# Minibinder edits against a Bacillota acyltransferase

The target is an acyltransferase from Bacillota.

Target sequence: MNSYSSITVKNNVQIGYNVMFGENVHVYDHNHIFTNKTMPFSRQGYKLKKVSIGDNCWIGTGTVILGGAQIGNNCVVGANCIIDFHIPDNSIVKNNSELRIEKINFK

Starting binder: QSFLKAKAKVKQEIDGEEYDIEITKTDDEITIRQSGLQINHPLTINNESEDAIKEALEQFLSLQ

The two are predicted to dock like this:
Amino acid sequence: MNSYSSITVKNNVQIGYNVMFGENVHVYDHNHIFTNKTMPFSRQGYKLKKVSIGDNCWIGTGTVILGGAQIGNNCVVGANCIIDFHIPDNSIVKNNSELRIEKINFK
Amino acid sequence: QSFLKAKAKVKQEIDGEEYDIEITKTDDEITIRQSGLQINHPLTINNESEDAIKEALEQFLSLQ
């Protein structure tokens, strides 16, 4: 089994002291642009948003951290979460597995 | 198409177990890859540096 965690950086990622990643955790500071109706998805490029993770955090197995994530100190992020928002210090994050469908707002 | 520009491997030892950290640089991104990744000291990865893979590698060496 080829299980690993990774950090892929196009702009900037900052990680504090004593951060443990479970298996299959992936960090990206970029999201693919898809809102230009006149271009194929493959040609729309990326929106870059910095990622920061504070001190003493545990990032659970299977979690994906995306551009704009700002995780505070002393946080536990559960397994299989998708994080692209601010998590205050001293938080536990649990996956709510409901799916949302929204229309693309093309520009 | 992204092409590999640089690749480095660093060994990390935690509690007597040895782990390989793989750092790769392609066109405009740098990737750090390890089974069970642990960051014991602050890490900043900045892809705008011309020597980004060397700078990333140096930080992982300081973590040992």
């Amino acid at each position: 089994m080829n299980s690993y965690s990774s950090i892929t950086v196009k702009n900037n990622v900052q990680i504090g002291y004593n951060v443990m990643f479970g298996e299959n955790v992936h960090v990206y500071d970029h999201n693919h642009i898809f809102t230009n109706k006149t271009m194929p998805f493959s040609r729309q490029g990326y929106k870059l948003k910095k990622v920061s993770i504070g001190d003493n955090c545990w990032i659970g197995t299977g979690t994906v951290i995306l551009g704009g994530a700002q995780i505070g100190n002393n946080c536990v992020v559960g397994a299989n979460c998708i994080i692209d928002f601010h998590i205050p210090d001293n938080s536990i994050v649990k996956n709510n597995s409901e799916l949302r469908i929204e229309k693309i707002n093309f520009k | 198409q992204s092409f590999l520009k640089a690749k480095a491997k660093v060994k990390q030892e935690i509690d007597g177990e040895e782990y390989d950290i793989e750092i790769t640089k392609t066109d405009d991104e740098i990737t750090i890859r390890q089974s069970g990744l642990q960051i014991n000291h602050p890490l900043t990865i900045n892809n705008e540096s011309e020597d980004a893979i060397k700078e990333a590698l140096e930080q992982f060496l300081s973590l040992q």

Every structure and effect described here comes from computational prediction, and none is measured.

## Trial 1: G36F and L37I

Binder loop residue G36 grazes target F21, while L37, on a strand, packs against target I7 and F21. The edited design ranks about level with the parent, the best design so far, so neither edit is kept.

F36 makes only glancing contacts. I37 keeps leucine's backbone hydrogen bond to target F21 and its packing, adding target S5 and S6. The two similar aliphatic side chains probably do much the same job.

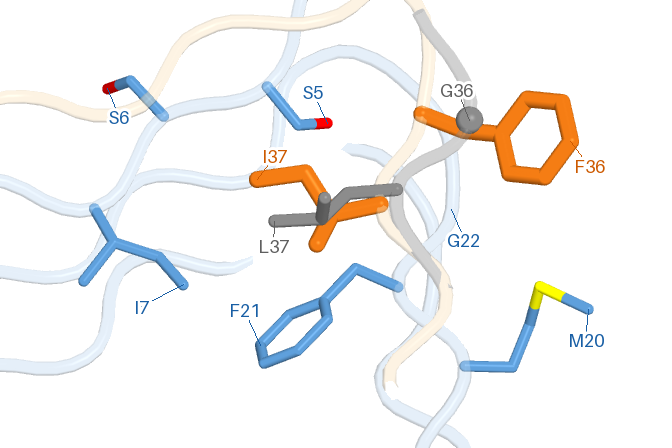
L37I and G36F beside target S5, I7, F21 and G22, with old side chains gray, new ones orange and target residues blue. The close-ups each come from a single predicted structure, whose polar contacts are dashed; some don't hold up in repeat predictions, and the text doesn't count them.

## Trial 2: Q34G

Binder strand residue Q34 forms a backbone hydrogen bond with target S5. With glycine in its place, the design ranks far higher and becomes the parent.

G34 makes the same bond, so this contact does not explain the gain. Removing the side chain may relieve crowding, or let the backbone bend more easily into the following loop.

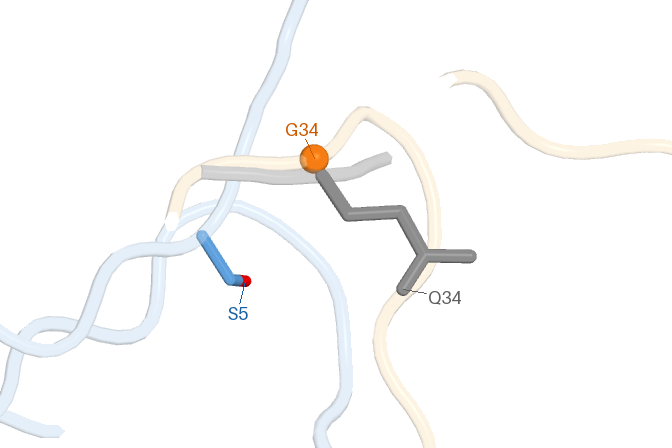
Q34G beside target S5.

## Trial 3: E29H, R33T and I39M

All three sit on binder strands. E29 forms a salt bridge with target K10, R33 packs against target Y4 and S6, and I39 against target I15 and F21. The predicted effect is negative, and the parent stays.

H29 still touches target K10 but loses the salt bridge, and the shorter T33 no longer reaches target S6. M39 preserves isoleucine's contacts. The lost charge pair is a plausible cause, though it is not isolated.

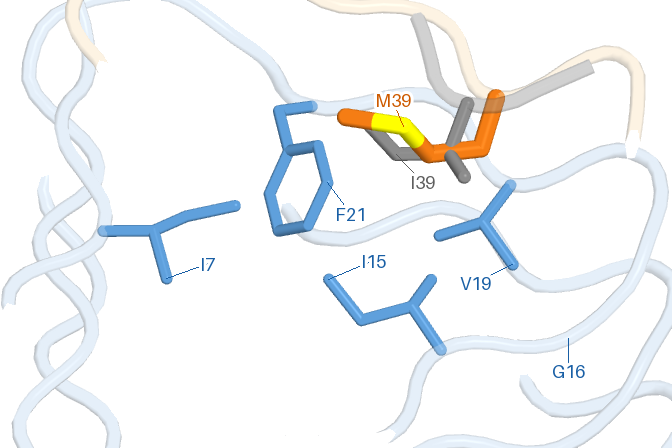
I39M among target I7, I15, V19 and F21.

## Trial 4: I39T, I45N and N47M

Besides its packing, binder I39 makes backbone hydrogen bonds with target N18 and V19. I45, on the next strand, rests on target V9 and bonds to the backbone of target V13. Loop residue N47 hydrogen-bonds to the target backbone at K10 and N11. This variant ranks far lower and is discarded.

The prediction cannot place it reliably on the target, so its contacts are unknown. Putting polar residues in place of two isoleucines likely undermines the hydrophobic packing, although N47M may contribute.

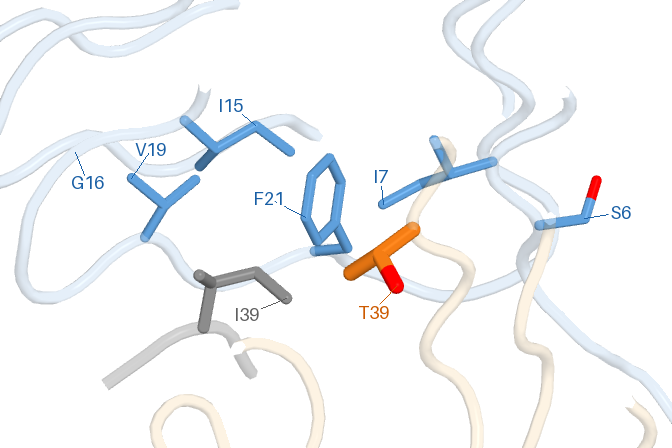
I39T, overlaid on the parent's pose, near target I7, I15, V19 and F21.

## Trial 5: R33K, S35K and L37R

Binder R33 lies against target Y4 and S6, loop residue S35 brushes target S3 and Y4, and L37 packs against target S5, I7 and F21. The design is predicted to bind much worse, so the parent stands.

K33 retains only target Y4, and K35 is as peripheral as serine. R37 loses leucine's packing and its backbone bond to target F21. A charged side chain on this hydrophobic patch is the likeliest problem.

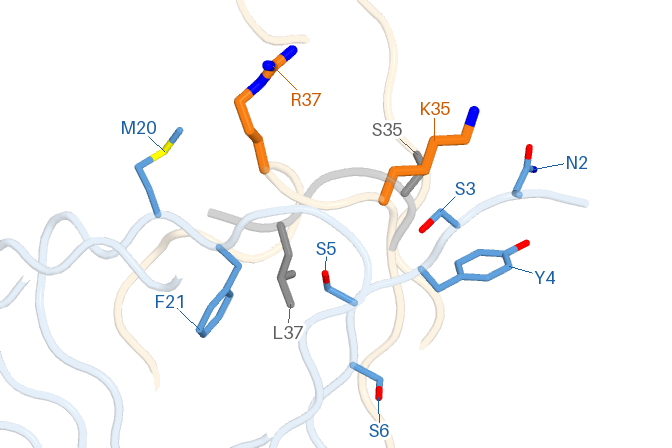
L37R and S35K near target S3, Y4, S5, M20 and F21.

## Trial 6: D28Y, G34S and N46P

Binder loop residue D28 forms a salt bridge with target K10, G34 bonds to the backbone of target S5, and strand residue N46 grazes target N11 and N12. The predicted effect is strongly negative, and all three edits are dropped.

Y28 cannot form the salt bridge. S34 keeps its backbone bond but restores a side chain where removing one helped. With P46 present, neighboring binder N47 loses its backbone bond to target N11, perhaps because proline distorts the strand's end. Any of these could matter.

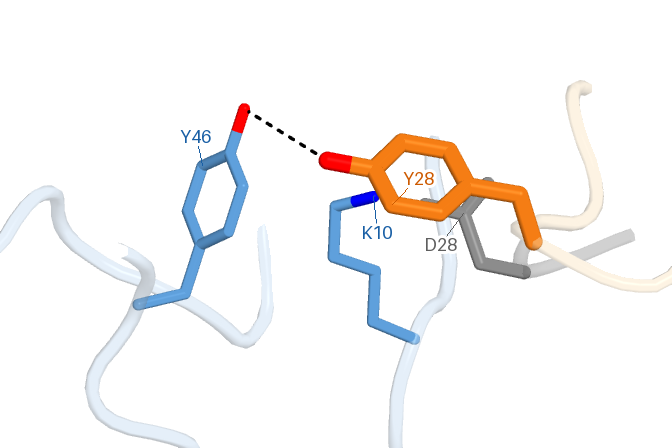
D28Y with target K10 and Y46.

## Trial 7: S35K and N47A

Binder S35 has only light contact with target S3 and Y4. N47 packs against target K10 and hydrogen-bonds to the backbone there and at target N11. The pair ranks higher and is carried forward.

K35 stays peripheral. A47 gives up the bond to target K10, keeps the one to N11, and nestles against target V9, K10 and N11. A small methyl group may fit this turn better than an amide, though the edits are not separated. Tolerance of K35 here also supports blaming L37R in trial 5.

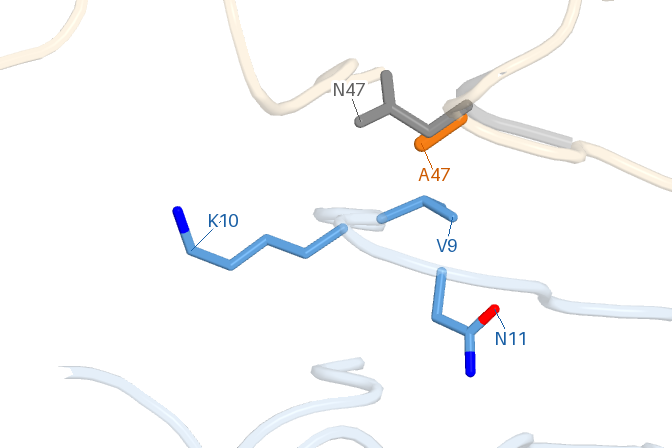
N47A beside target V9, K10 and N11.

## Trial 8: L37I

Here the binder's L37, which packs against target S5, I7 and F21, is edited alone. The ranking is essentially unchanged, and leucine stays.

I37 keeps target S5 and F21, including the backbone bond, but loses I7. Elsewhere, binder H41 gains contact with target Y17. Either branched hydrophobic residue seems adequate at 37.

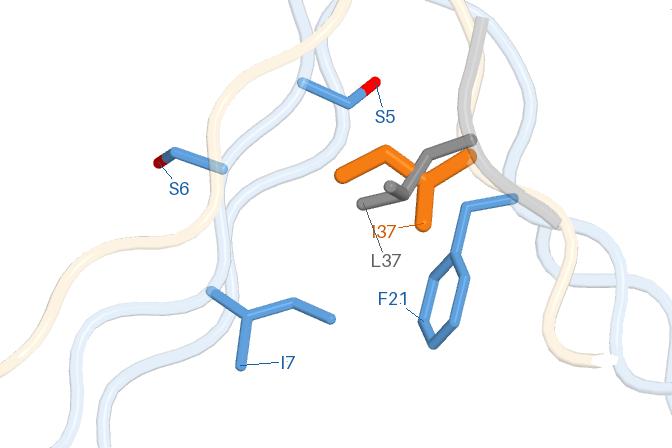
L37I with target S5, S6, I7 and F21.

## Trial 9: G36M, L37I and H41K

Binder G36 has no consistent target contact, L37 sits on target S5, I7 and F21, and loop residue H41 skims target I15, G16 and Y17. This combination is predicted to bind better and becomes the parent.

M36 packs against target M20, and binder K35 now reaches target E23. I37 matches leucine's contacts, while K41 remains marginal. Since L37I alone is neutral, the flexible methionine finding a nonpolar partner is an appealing explanation, but H41K or the combination could be responsible.

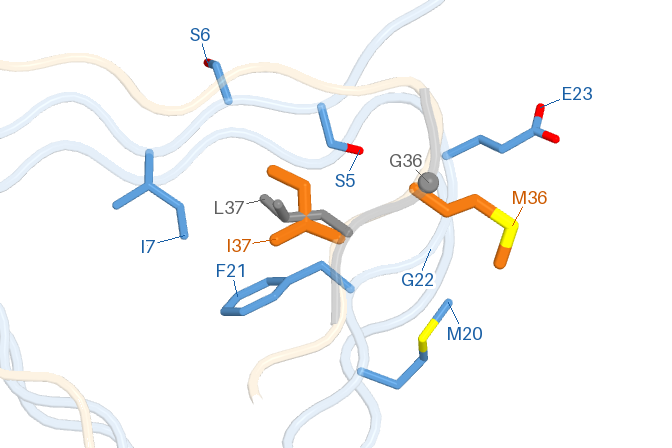
L37I and G36M near target I7, M20, F21 and E23.

## Trial 10: A6Q, I14V and L63Q

On the binder's first strand, I14 packs against target M20. A6 on that strand and L63 in the helix have no lasting target contact. The predicted effect is neutral, so the parent is retained.

The shorter V14 only grazes target M20, and both glutamines stay off the interface. Binder M36 loses target M20 and K35 loses target E23, while P42 gains target G16. This suggests that neither lost contact is essential.

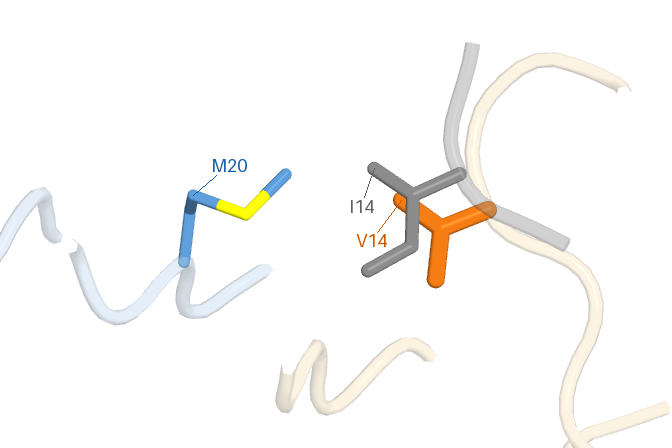
I14V beside target M20.

## Trial 11: I14T, G34S and N46A

Binder I14 rests on target M20, G34 pairs with the backbone of target S5, and N46 lightly touches target N11 and N12. The variant ranks lower and is set aside.

Each replacement keeps those contacts. Binder K35 and M36 lose the same partners as in trial 10, and A47 stops packing against target N11. G34S is a reasonable suspect given trial 2, but the more polar T14 or the change at 46 may also cost something.

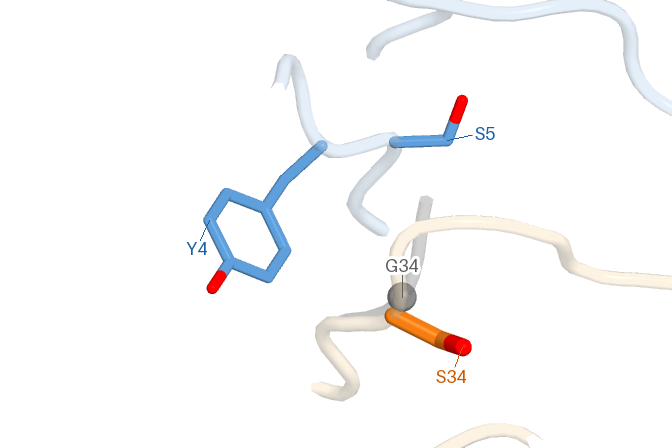
G34S beside target Y4 and S5.

## Trial 12: I32V, R33F and K35R

Binder strand residue I32 makes a backbone hydrogen bond with target I7, R33 packs against target Y4, and K35 against target E23. Predicted binding is worse, and the parent is unchanged.

V32 keeps the backbone bond. F33 contacts target S6 instead of stacking on Y4, and R35 only brushes target E23 and other nearby residues. The larger loss could lie at either position, or in valine's smaller hydrophobic surface.

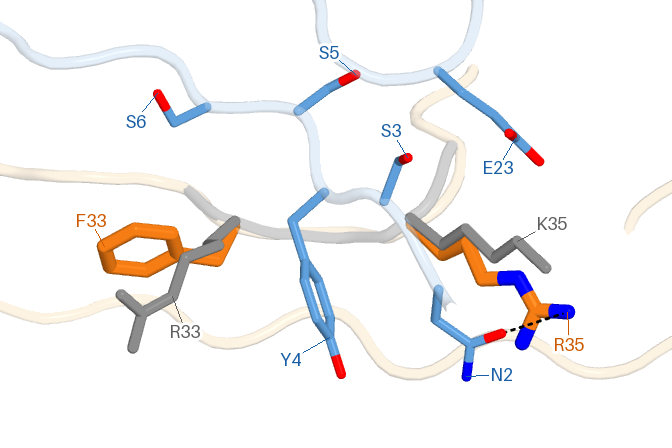
K35R and R33F near target Y4, S5, S6 and E23.

## Trial 13: E48K, A56V and L63Q

Binder loop residue E48 and helix residues A56 and L63 all lack steady contact with the target. The predicted effect is positive, and all three edits enter the parent.

K48 just reaches target N11, V56 and Q63 stay off the interface, and binder M36 adds contact with target G22. These small shifts do not clearly explain the gain, which may involve the binder's own packing or charge.

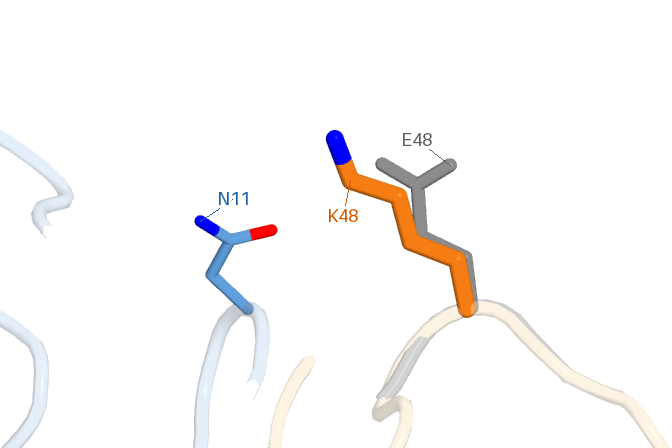
E48K beside target N11.

## Trial 14: D28E

The binder's D28, salt-bridged to target K10, is lengthened by one methylene group. The design ranks about the same, so aspartate stays.

E28 forms the same salt bridge. The flexible loop and lysine can probably accommodate either acid.

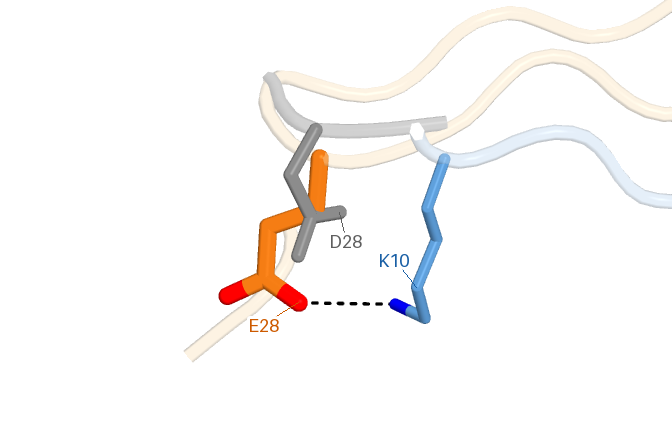
D28E with target K10.

## Trial 15: G34Q, K35S and M36Q

Binder G34 bonds to the backbone of target S5, K35 packs against target E23, and M36 against target M20 and G22. The result ranks far below the parent and is not kept.

Q34 preserves the backbone bond, S35 makes only faint contacts, and Q36 retains target M20 but loses G22. Binder I14 also loses target M20. G34Q reverses the large gain isolated in trial 2, making it the most likely cause.

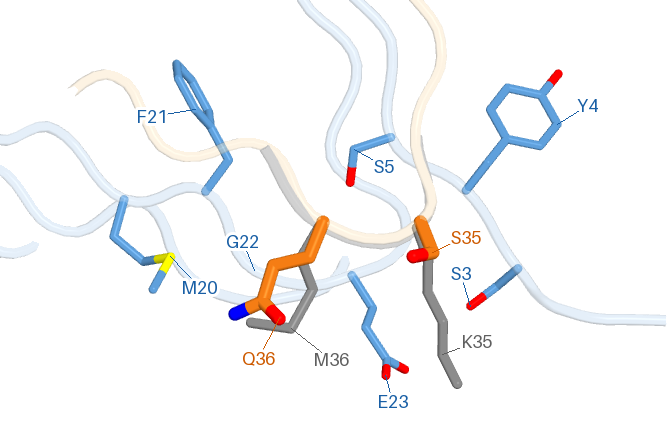
K35S and M36Q near target Y4, M20, G22 and E23.

## Trial 16: D28G and E29N

Binder D28 and E29 both form salt bridges with target K10. Replacing them gives a design predicted to bind worse, and the parent holds.

G28 hardly reaches the target, while N29 offers target K10 a neutral hydrogen bond. Binder I37 and T44 also lose packing against target I7 and Q14, respectively. Removing both negative charges probably accounts for the drop, consistent with trials 3 and 6.

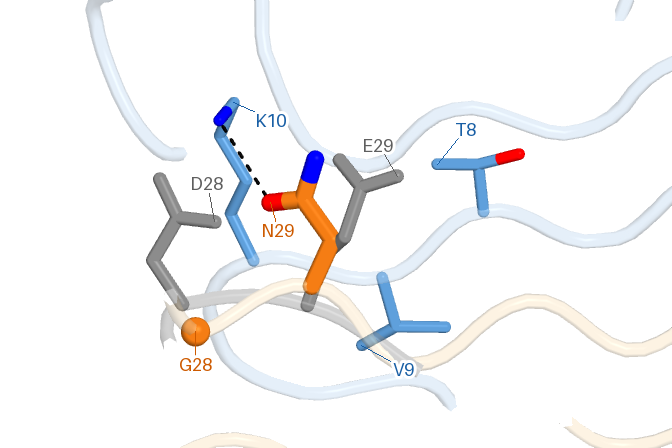
E29N and D28G near target T8, V9 and K10.

## The resulting design

The best design comes from trial 13. It carries Q34G, S35K, G36M, L37I, H41K, N47A, E48K, A56V and L63Q, ranks far higher than the start, and has a confidently predicted interface.

Final binder: QSFLKAKAKVKQEIDGEEYDIEITKTDDEITIRGKMIQINKPLTINAKSEDAIKEVLEQFLSQQ

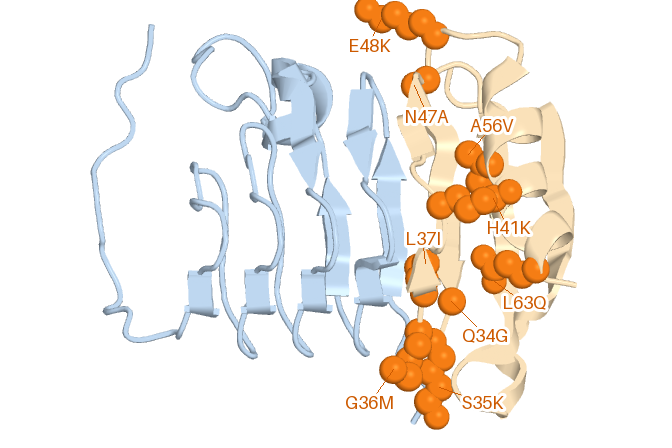
The whole final complex, with the target pale blue, the binder pale orange and side chains that differ from the start as orange spheres.

## What this target wants from a binder

The predictions favor binder strands that pair with the target's backbone. Binder positions 30, 32 and 34 bond to target V9, I7 and S5. Positions 37 and 39 bond to target F21, V19 and N18, and positions 43, 45 and 47 to target I15, V13 and N11.

Hydrophobic side chains are favored alongside these bonds: leucine or isoleucine at binder 37 against target I7 and F21, and isoleucine at 39 and 45 against target I15 and V9. Glycine at binder 34 is the clearest single preference. Acids at binder 28 and 29 complement target K10, with aspartate or glutamate serving at 28. Binder R33, K35, M36 and A47 also belong to the best design, but their support comes only from combined edits.

The predictions argue against restoring a side chain at binder 34 or removing the acids facing target K10. Arginine at binder 37, polar residues at 39 and 45, and proline at 46 also look worth avoiding, though each appears only alongside other edits.